A Small Helical Binder for a Nudix Hydrolase Domain, One Change at a Time

The target is a Nudix hydrolase domain-containing protein from Chloroflexota, and the sequence used here may be only one domain of it. Nudix hydrolases are enzymes that typically cleave nucleoside diphosphates linked to some other group.

The target's sequence: MEILPSLTFTVGFITQADKVLLLLRKKSPNKGKWNGVGGHIEPGESPYRCMQREIMEETSFYVDNLHFGGILTWTGFEIECGGLYIFTSKVNSQSLIACQEGELAWHPLQFAFSDPAVVDNIHYFLPPVMSGKAAAHYHFDYLNGSIVKYENNPLPDEVDIHAPYWGGRSK

The site is built mainly from one target helix, with Arg49, Gln52, Arg53, Met56, Glu57, Glu58 and Thr59 along it. The loop that follows adds Ser60, Phe61, Tyr62 and Asp64. A second patch, Gln94, Ser95, Ile97 and Ala98, lies beside it. The surface is therefore mixed: acidic at Glu57, Glu58 and Asp64, basic at Arg49 and Arg53, and greasy or aromatic at Met56, Phe61 and Tyr62.

The binder is a minibinder of 76 residues, and its first two helices make the contacts.

The starting design: SMSPEARRAALREQLRKAQRVMGFFLERIEAGQIPLEELQKSREFMLSLIDDADLYAKVAGGFDALFEAHDRRARQ

On the binder's helix 1, Lys17 forms a salt bridge with target Glu57, Val21, Phe24 and Phe25 pack around target Met56 and Ser60, and Arg28 reaches target Ser60 and Phe61. On helix 2, Lys41 meets target Tyr62 and Asp64, Phe45 and Met46 cover target Met56, and Ser48 and Leu49 touch target Arg49 and Arg53.

Every structure and every outcome below is computed from models, and none has been tested at the bench. Each step alters the best design so far, which at first is the starting design.

Problem: The first step makes the change L49V on the binder's helix 2, trimming one nonpolar side chain to a slightly smaller one. Verdict on L49V?

Solution: Detrimental, by prediction, and by a large margin, so the starting design stays the best so far. Leu49 packs against target Arg53. With valine, the model no longer places the binder confidently, so there are no new contacts to compare. The lost bulk may matter, but so small a trim does not obviously explain so large a drop.

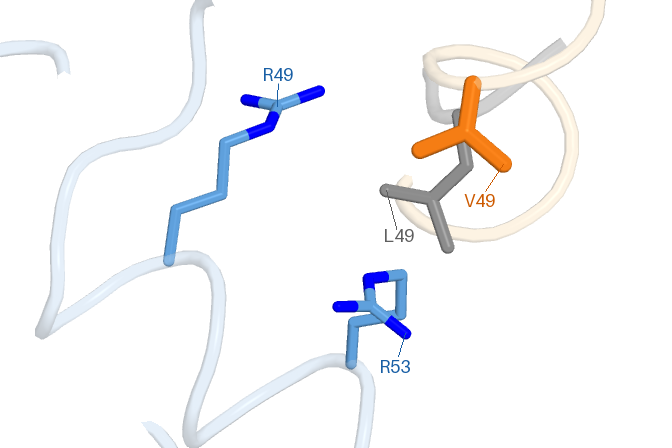
The L49V change, laid onto the earlier design's pose, with the old side chain gray, the new one orange, and target residues Arg49 and Arg53 blue. In every panel, a dashed line is a polar contact in that particular model; the text follows the consensus of the predictions, so the two can differ.

Problem: This step makes two changes together on helix 2, S42P and F45L. Would you kindly tell me whether the S42P and F45L variant is a gain or a loss for binding, in your view?

Solution: Seemingly a loss, and the predicted drop is large; the best design so far is unchanged. Ser42 only grazes target Met56 and Tyr62, whereas Phe45 packs on target Gln52, Arg53, Met56 and Tyr62. The variant has no trustworthy modeled pose. Proline tends to disrupt helices and leucine lacks an aromatic ring, so either change could be at fault, and this step cannot separate them.

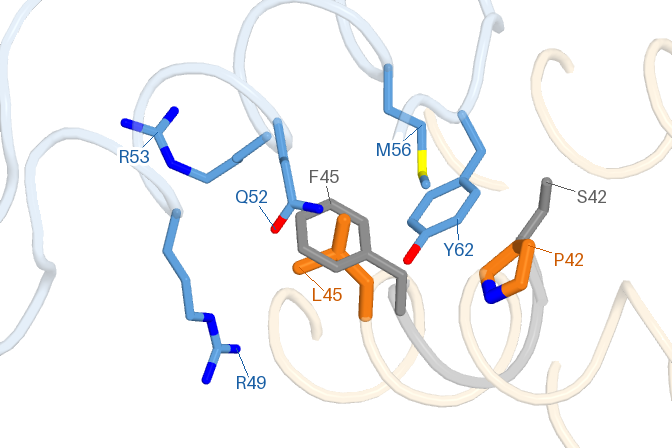
The S42P and F45L changes beside target residues Arg49, Gln52, Arg53, Met56 and Tyr62.

Problem: Now position 45 changes alone: F45T, a small polar side chain in place of a large aromatic one. Does binding survive F45T intact?

Solution: No, it is predicted to weaken greatly, and the change is dropped. Phe45 spans four target residues, Gln52, Arg53, Met56 and Tyr62, and the model finds no dependable placement once it is threonine. The likely reason is size and polarity: threonine is too small and too polar to replace that broad nonpolar contact.

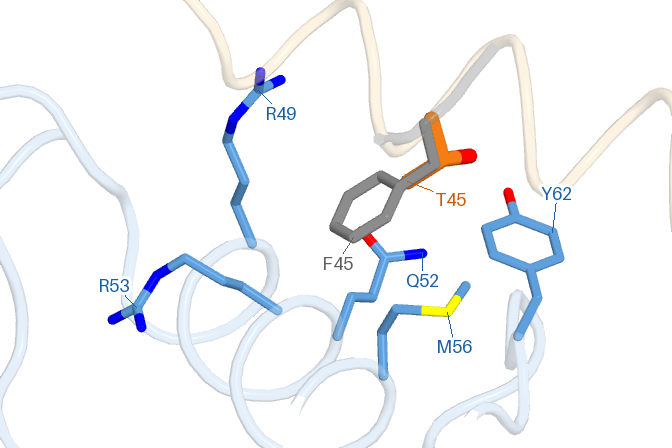
The F45T change, laid onto the earlier design's pose, near target residues Arg49, Gln52, Arg53, Met56 and Tyr62.

Problem: Back on helix 1, the change is R28F, an aromatic ring in place of a positive charge. Summarise the binding consequence of the R28F variant for the target.

Solution: Much reduced binding, as modeled, so the starting design remains the best so far. Arg28 hydrogen-bonds to the backbone of target Ser60 and also packs on target Phe61. The phenylalanine variant yields no reliable pose. Phenylalanine could in principle sit against Phe61, but its side chain cannot form hydrogen bonds, which probably counts against it here.

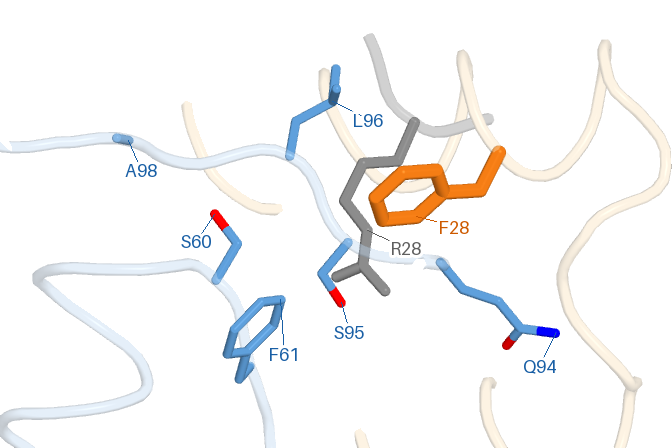
The R28F change among target residues Ser60, Phe61, Gln94, Ser95, Leu96 and Ala98.

Problem: One position earlier on helix 1, the change is E27A, which removes a negative charge. Up, down, or flat: binding after E27A?

Solution: Up, according to the prediction, and E27A is carried forward into the best design so far. Neither the old glutamate nor the new alanine holds a steady contact with the target. The contacts therefore do not explain the gain.

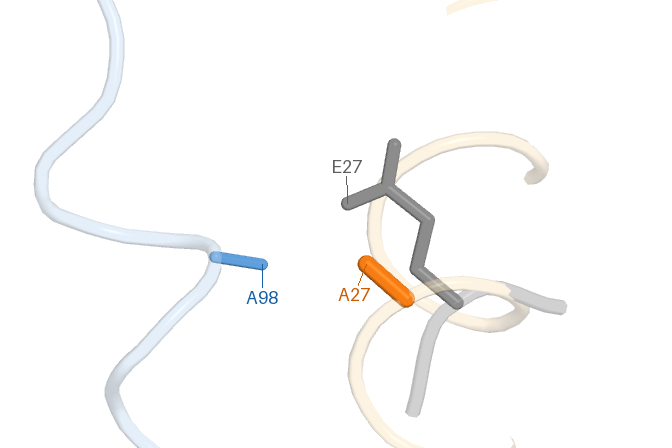
The E27A change, with target residue Ala98 drawn nearby.

Problem: The next change, E30Q, also removes a negative charge from helix 1 but keeps a polar side chain of similar size. True or false: the E30Q variant binds the target less tightly than the best design so far does.

Solution: False; predicted binding is roughly equal, and E30Q is not kept. Residue 30 has no steady contact with the target either before or after. With nothing at the interface altered, a flat result is unsurprising.

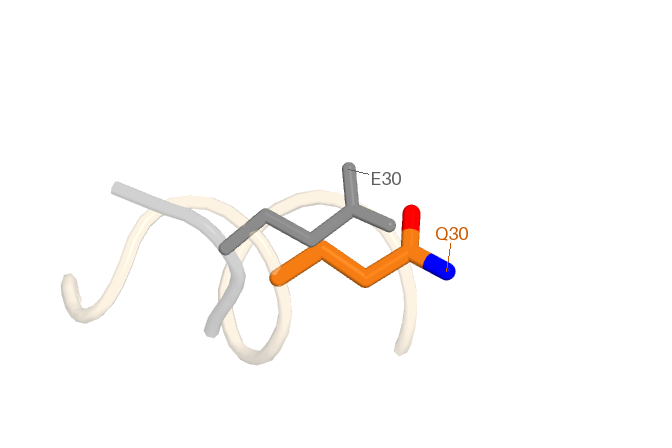
The E30Q change, with no target residue close enough to be drawn.

Problem: Two changes come together, R20A on helix 1 and L49A on helix 2, both cutting a longer side chain back to a small one. Verdict on R20A with L49A?

Solution: Neutral, by prediction, so the best design so far stands. Arg20 makes only a passing contact with target Glu57, and Leu49 packs on target Arg53; both contacts go. Val21 also loses its contact with target Ser60. In exchange, Glu38 gains a hydrogen bond to the backbone of target Tyr62, and Phe45 now packs on target Arg49. These gains may offset the losses. The result sits awkwardly beside the large drop for L49V, and the contacts do not resolve the difference.

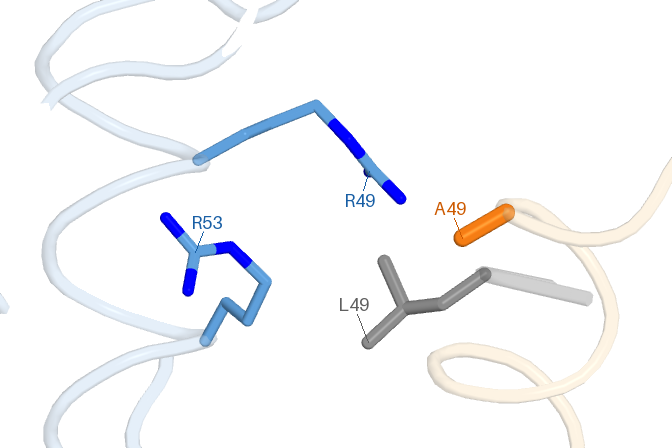
The L49A change beside target residues Arg49 and Arg53.

Problem: On helix 1, the change is F24R, a long charged side chain for an aromatic one. Would you kindly tell me whether the F24R variant is a gain or a loss for binding, in your view?

Solution: Seemingly neither; the model calls it a wash, and Phe24 stays. Phe24 packs on target Thr59 and Ser60. Arg24 keeps the contact with Ser60, packs on target Glu58 and hydrogen-bonds to that residue's backbone. A positive side chain suits this acidic stretch, which may make up for the lost aromatic packing.

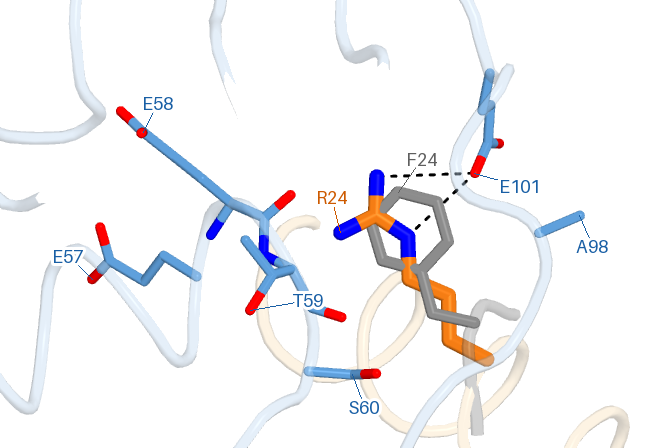
The F24R change near target residues Glu57, Glu58, Thr59, Ser60, Ala98 and Glu101.

Problem: Further up helix 1, the change is K17P. Does binding survive K17P intact?

Solution: No, it is expected to weaken severely, and the change is discarded. Lys17 forms a salt bridge with target Glu57, and Pro17 has no steady contact at all. Proline carries no charge to answer Glu57 and is also a poor fit within a helix, so both effects may contribute.

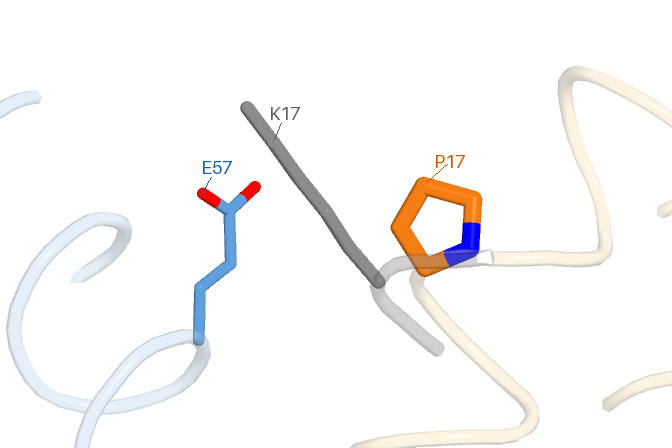
The K17P change facing target residue Glu57.

Problem: Position 28 returns with a different replacement, R28N, which is polar but shorter and uncharged. Summarise the binding consequence of the R28N variant for the target.

Solution: Greatly reduced binding in the prediction, so Arg28 is retained. In the best design so far it hydrogen-bonds to target Ser60, including its backbone, and packs on target Phe61. Asn28 keeps none of this. Nearby, Val21 loses target Glu57, and Phe25 loses target Met56 and Ser60. Being polar is evidently not enough; asparagine is probably too short.

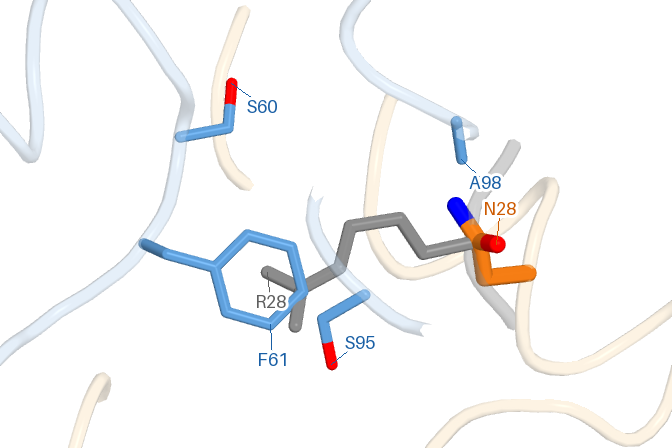
The R28N change among target residues Ser60, Phe61, Ser95 and Ala98.

Problem: Position 45 on helix 2 now receives a larger aromatic side chain: F45W. Up, down, or flat: binding after F45W?

Solution: Down, and far down, in the model's estimate; Phe45 stays. Trp45 still packs on the same target residues, Gln52, Arg53, Met56 and Tyr62. Its neighbors suffer, though: Ser48 loses its hydrogen bond to target Arg49, and Leu49 loses its packing on target Arg53. Tryptophan's extra bulk may be what disturbs them.

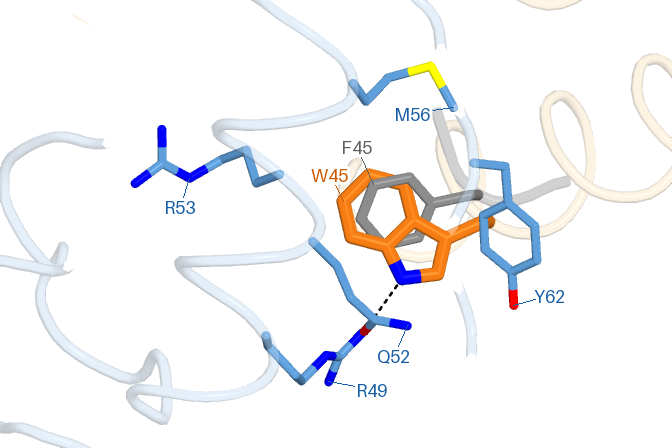
The F45W change beside target residues Arg49, Gln52, Arg53, Met56 and Tyr62.

Problem: Two changes are made together, K17R on helix 1, which keeps the positive charge, and K41E on helix 2, which reverses it. True or false: the K17R and K41E variant binds the target less tightly than the best design so far does.

Solution: True, it is predicted to bind less tightly, and neither change is kept. Arg17 preserves the salt bridge with target Glu57. Lys41 packs on target Tyr62 and pairs with target Asp64; Glu41 still packs on Tyr62 but places a like charge close to Asp64. That repulsion is a plausible cause, though the two changes were not tried separately.

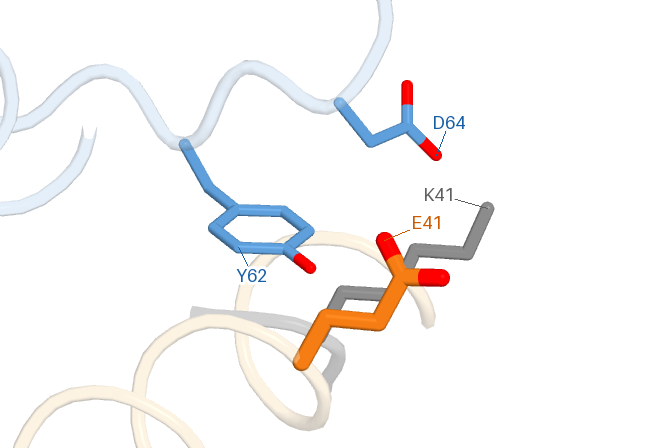
The K41E change near target residues Tyr62 and Asp64.

Problem: Position 24 on helix 1 is changed again, this time to a flexible nonpolar side chain: F24M. Verdict on F24M?

Solution: Beneficial, by prediction, and F24M joins E27A in the best design so far. Met24 packs on the same two target residues as Phe24 did, Thr59 and Ser60. The visible difference is next door, where Arg28 gains a hydrogen bond to target Ser95. Methionine's flexibility may leave room for that, but this is only an inference.

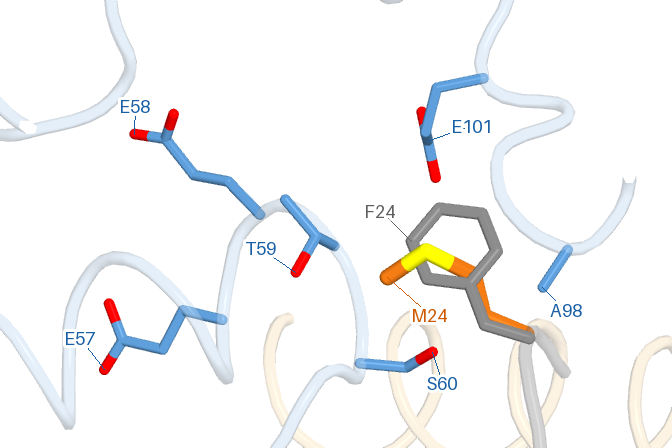
The F24M change near target residues Glu57, Glu58, Thr59, Ser60, Ala98 and Glu101.

Problem: Two changes come together, F25L on helix 1 and E68A on helix 3. Would you kindly tell me whether the F25L and E68A variant is a gain or a loss for binding, in your view?

Solution: Seemingly a gain, on the model's evidence, and both changes are carried forward. Phe25 packs on target Met56 and Ser60, while Leu25 keeps only Ser60. Residue 68 has no steady target contact before or after. The contacts do not account for the improvement, and the two changes cannot be credited separately.

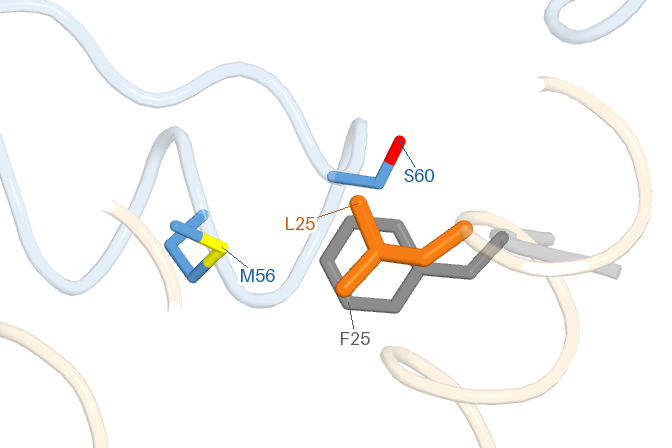
The F25L change beside target residues Met56 and Ser60.

Problem: At the start of the contact stretch on helix 2, the change is E38L, a nonpolar side chain for a charged one. Does binding survive E38L intact?

Solution: Yes, intact, as far as the prediction shows, but with no improvement, so Glu38 stays. Glu38 hydrogen-bonds to the backbone of target Tyr62. Leu38 gives that up and packs on Tyr62 instead. One kind of contact appears to stand in for the other.

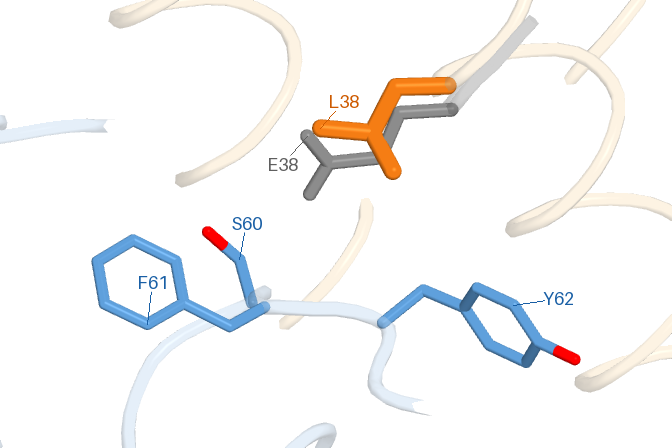
The E38L change near target residues Ser60, Phe61 and Tyr62.

The best design overall carries F24M, F25L, E27A and E68A, and it is predicted to be far better than the starting design, with a confidently modeled interface.

The final design: SMSPEARRAALREQLRKAQRVMGMLLARIEAGQIPLEELQKSREFMLSLIDDADLYAKVAGGFDALFAAHDRRARQ

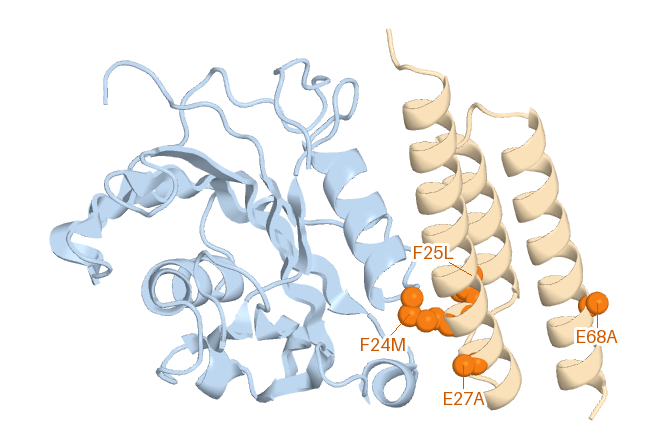
The whole final complex, with the target pale blue, the binder pale orange, and the side chains that differ from the start shown as orange spheres.

What does this target want from a binder? The predictions favor a few firm anchors. Position 28 wants arginine, long and positively charged, to reach target Ser60 and Phe61; neither an aromatic ring nor a short polar side chain replaces it. Position 45 wants phenylalanine against target Gln52, Arg53, Met56 and Tyr62; threonine and tryptophan each fail alone, and leucine fails alongside S42P.

Charge should complement the target's acidic residues. A positive side chain at position 17 suits target Glu57, and proline there is best avoided. Lysine at position 41 suits target Asp64, while glutamate is a likely liability, though it was tried only together with K17R.

Other positions are more forgiving. Position 24 accepts phenylalanine or arginine about equally, and methionine is favored over phenylalanine. Position 38 tolerates glutamate or leucine. Position 25 accepts leucine, at least together with E68A. Position 49 remains unclear, since valine fares badly but alanine, paired with R20A, does not.

Finally, E27A is favored without any contact to explain it, so residues outside the interface deserve attention too.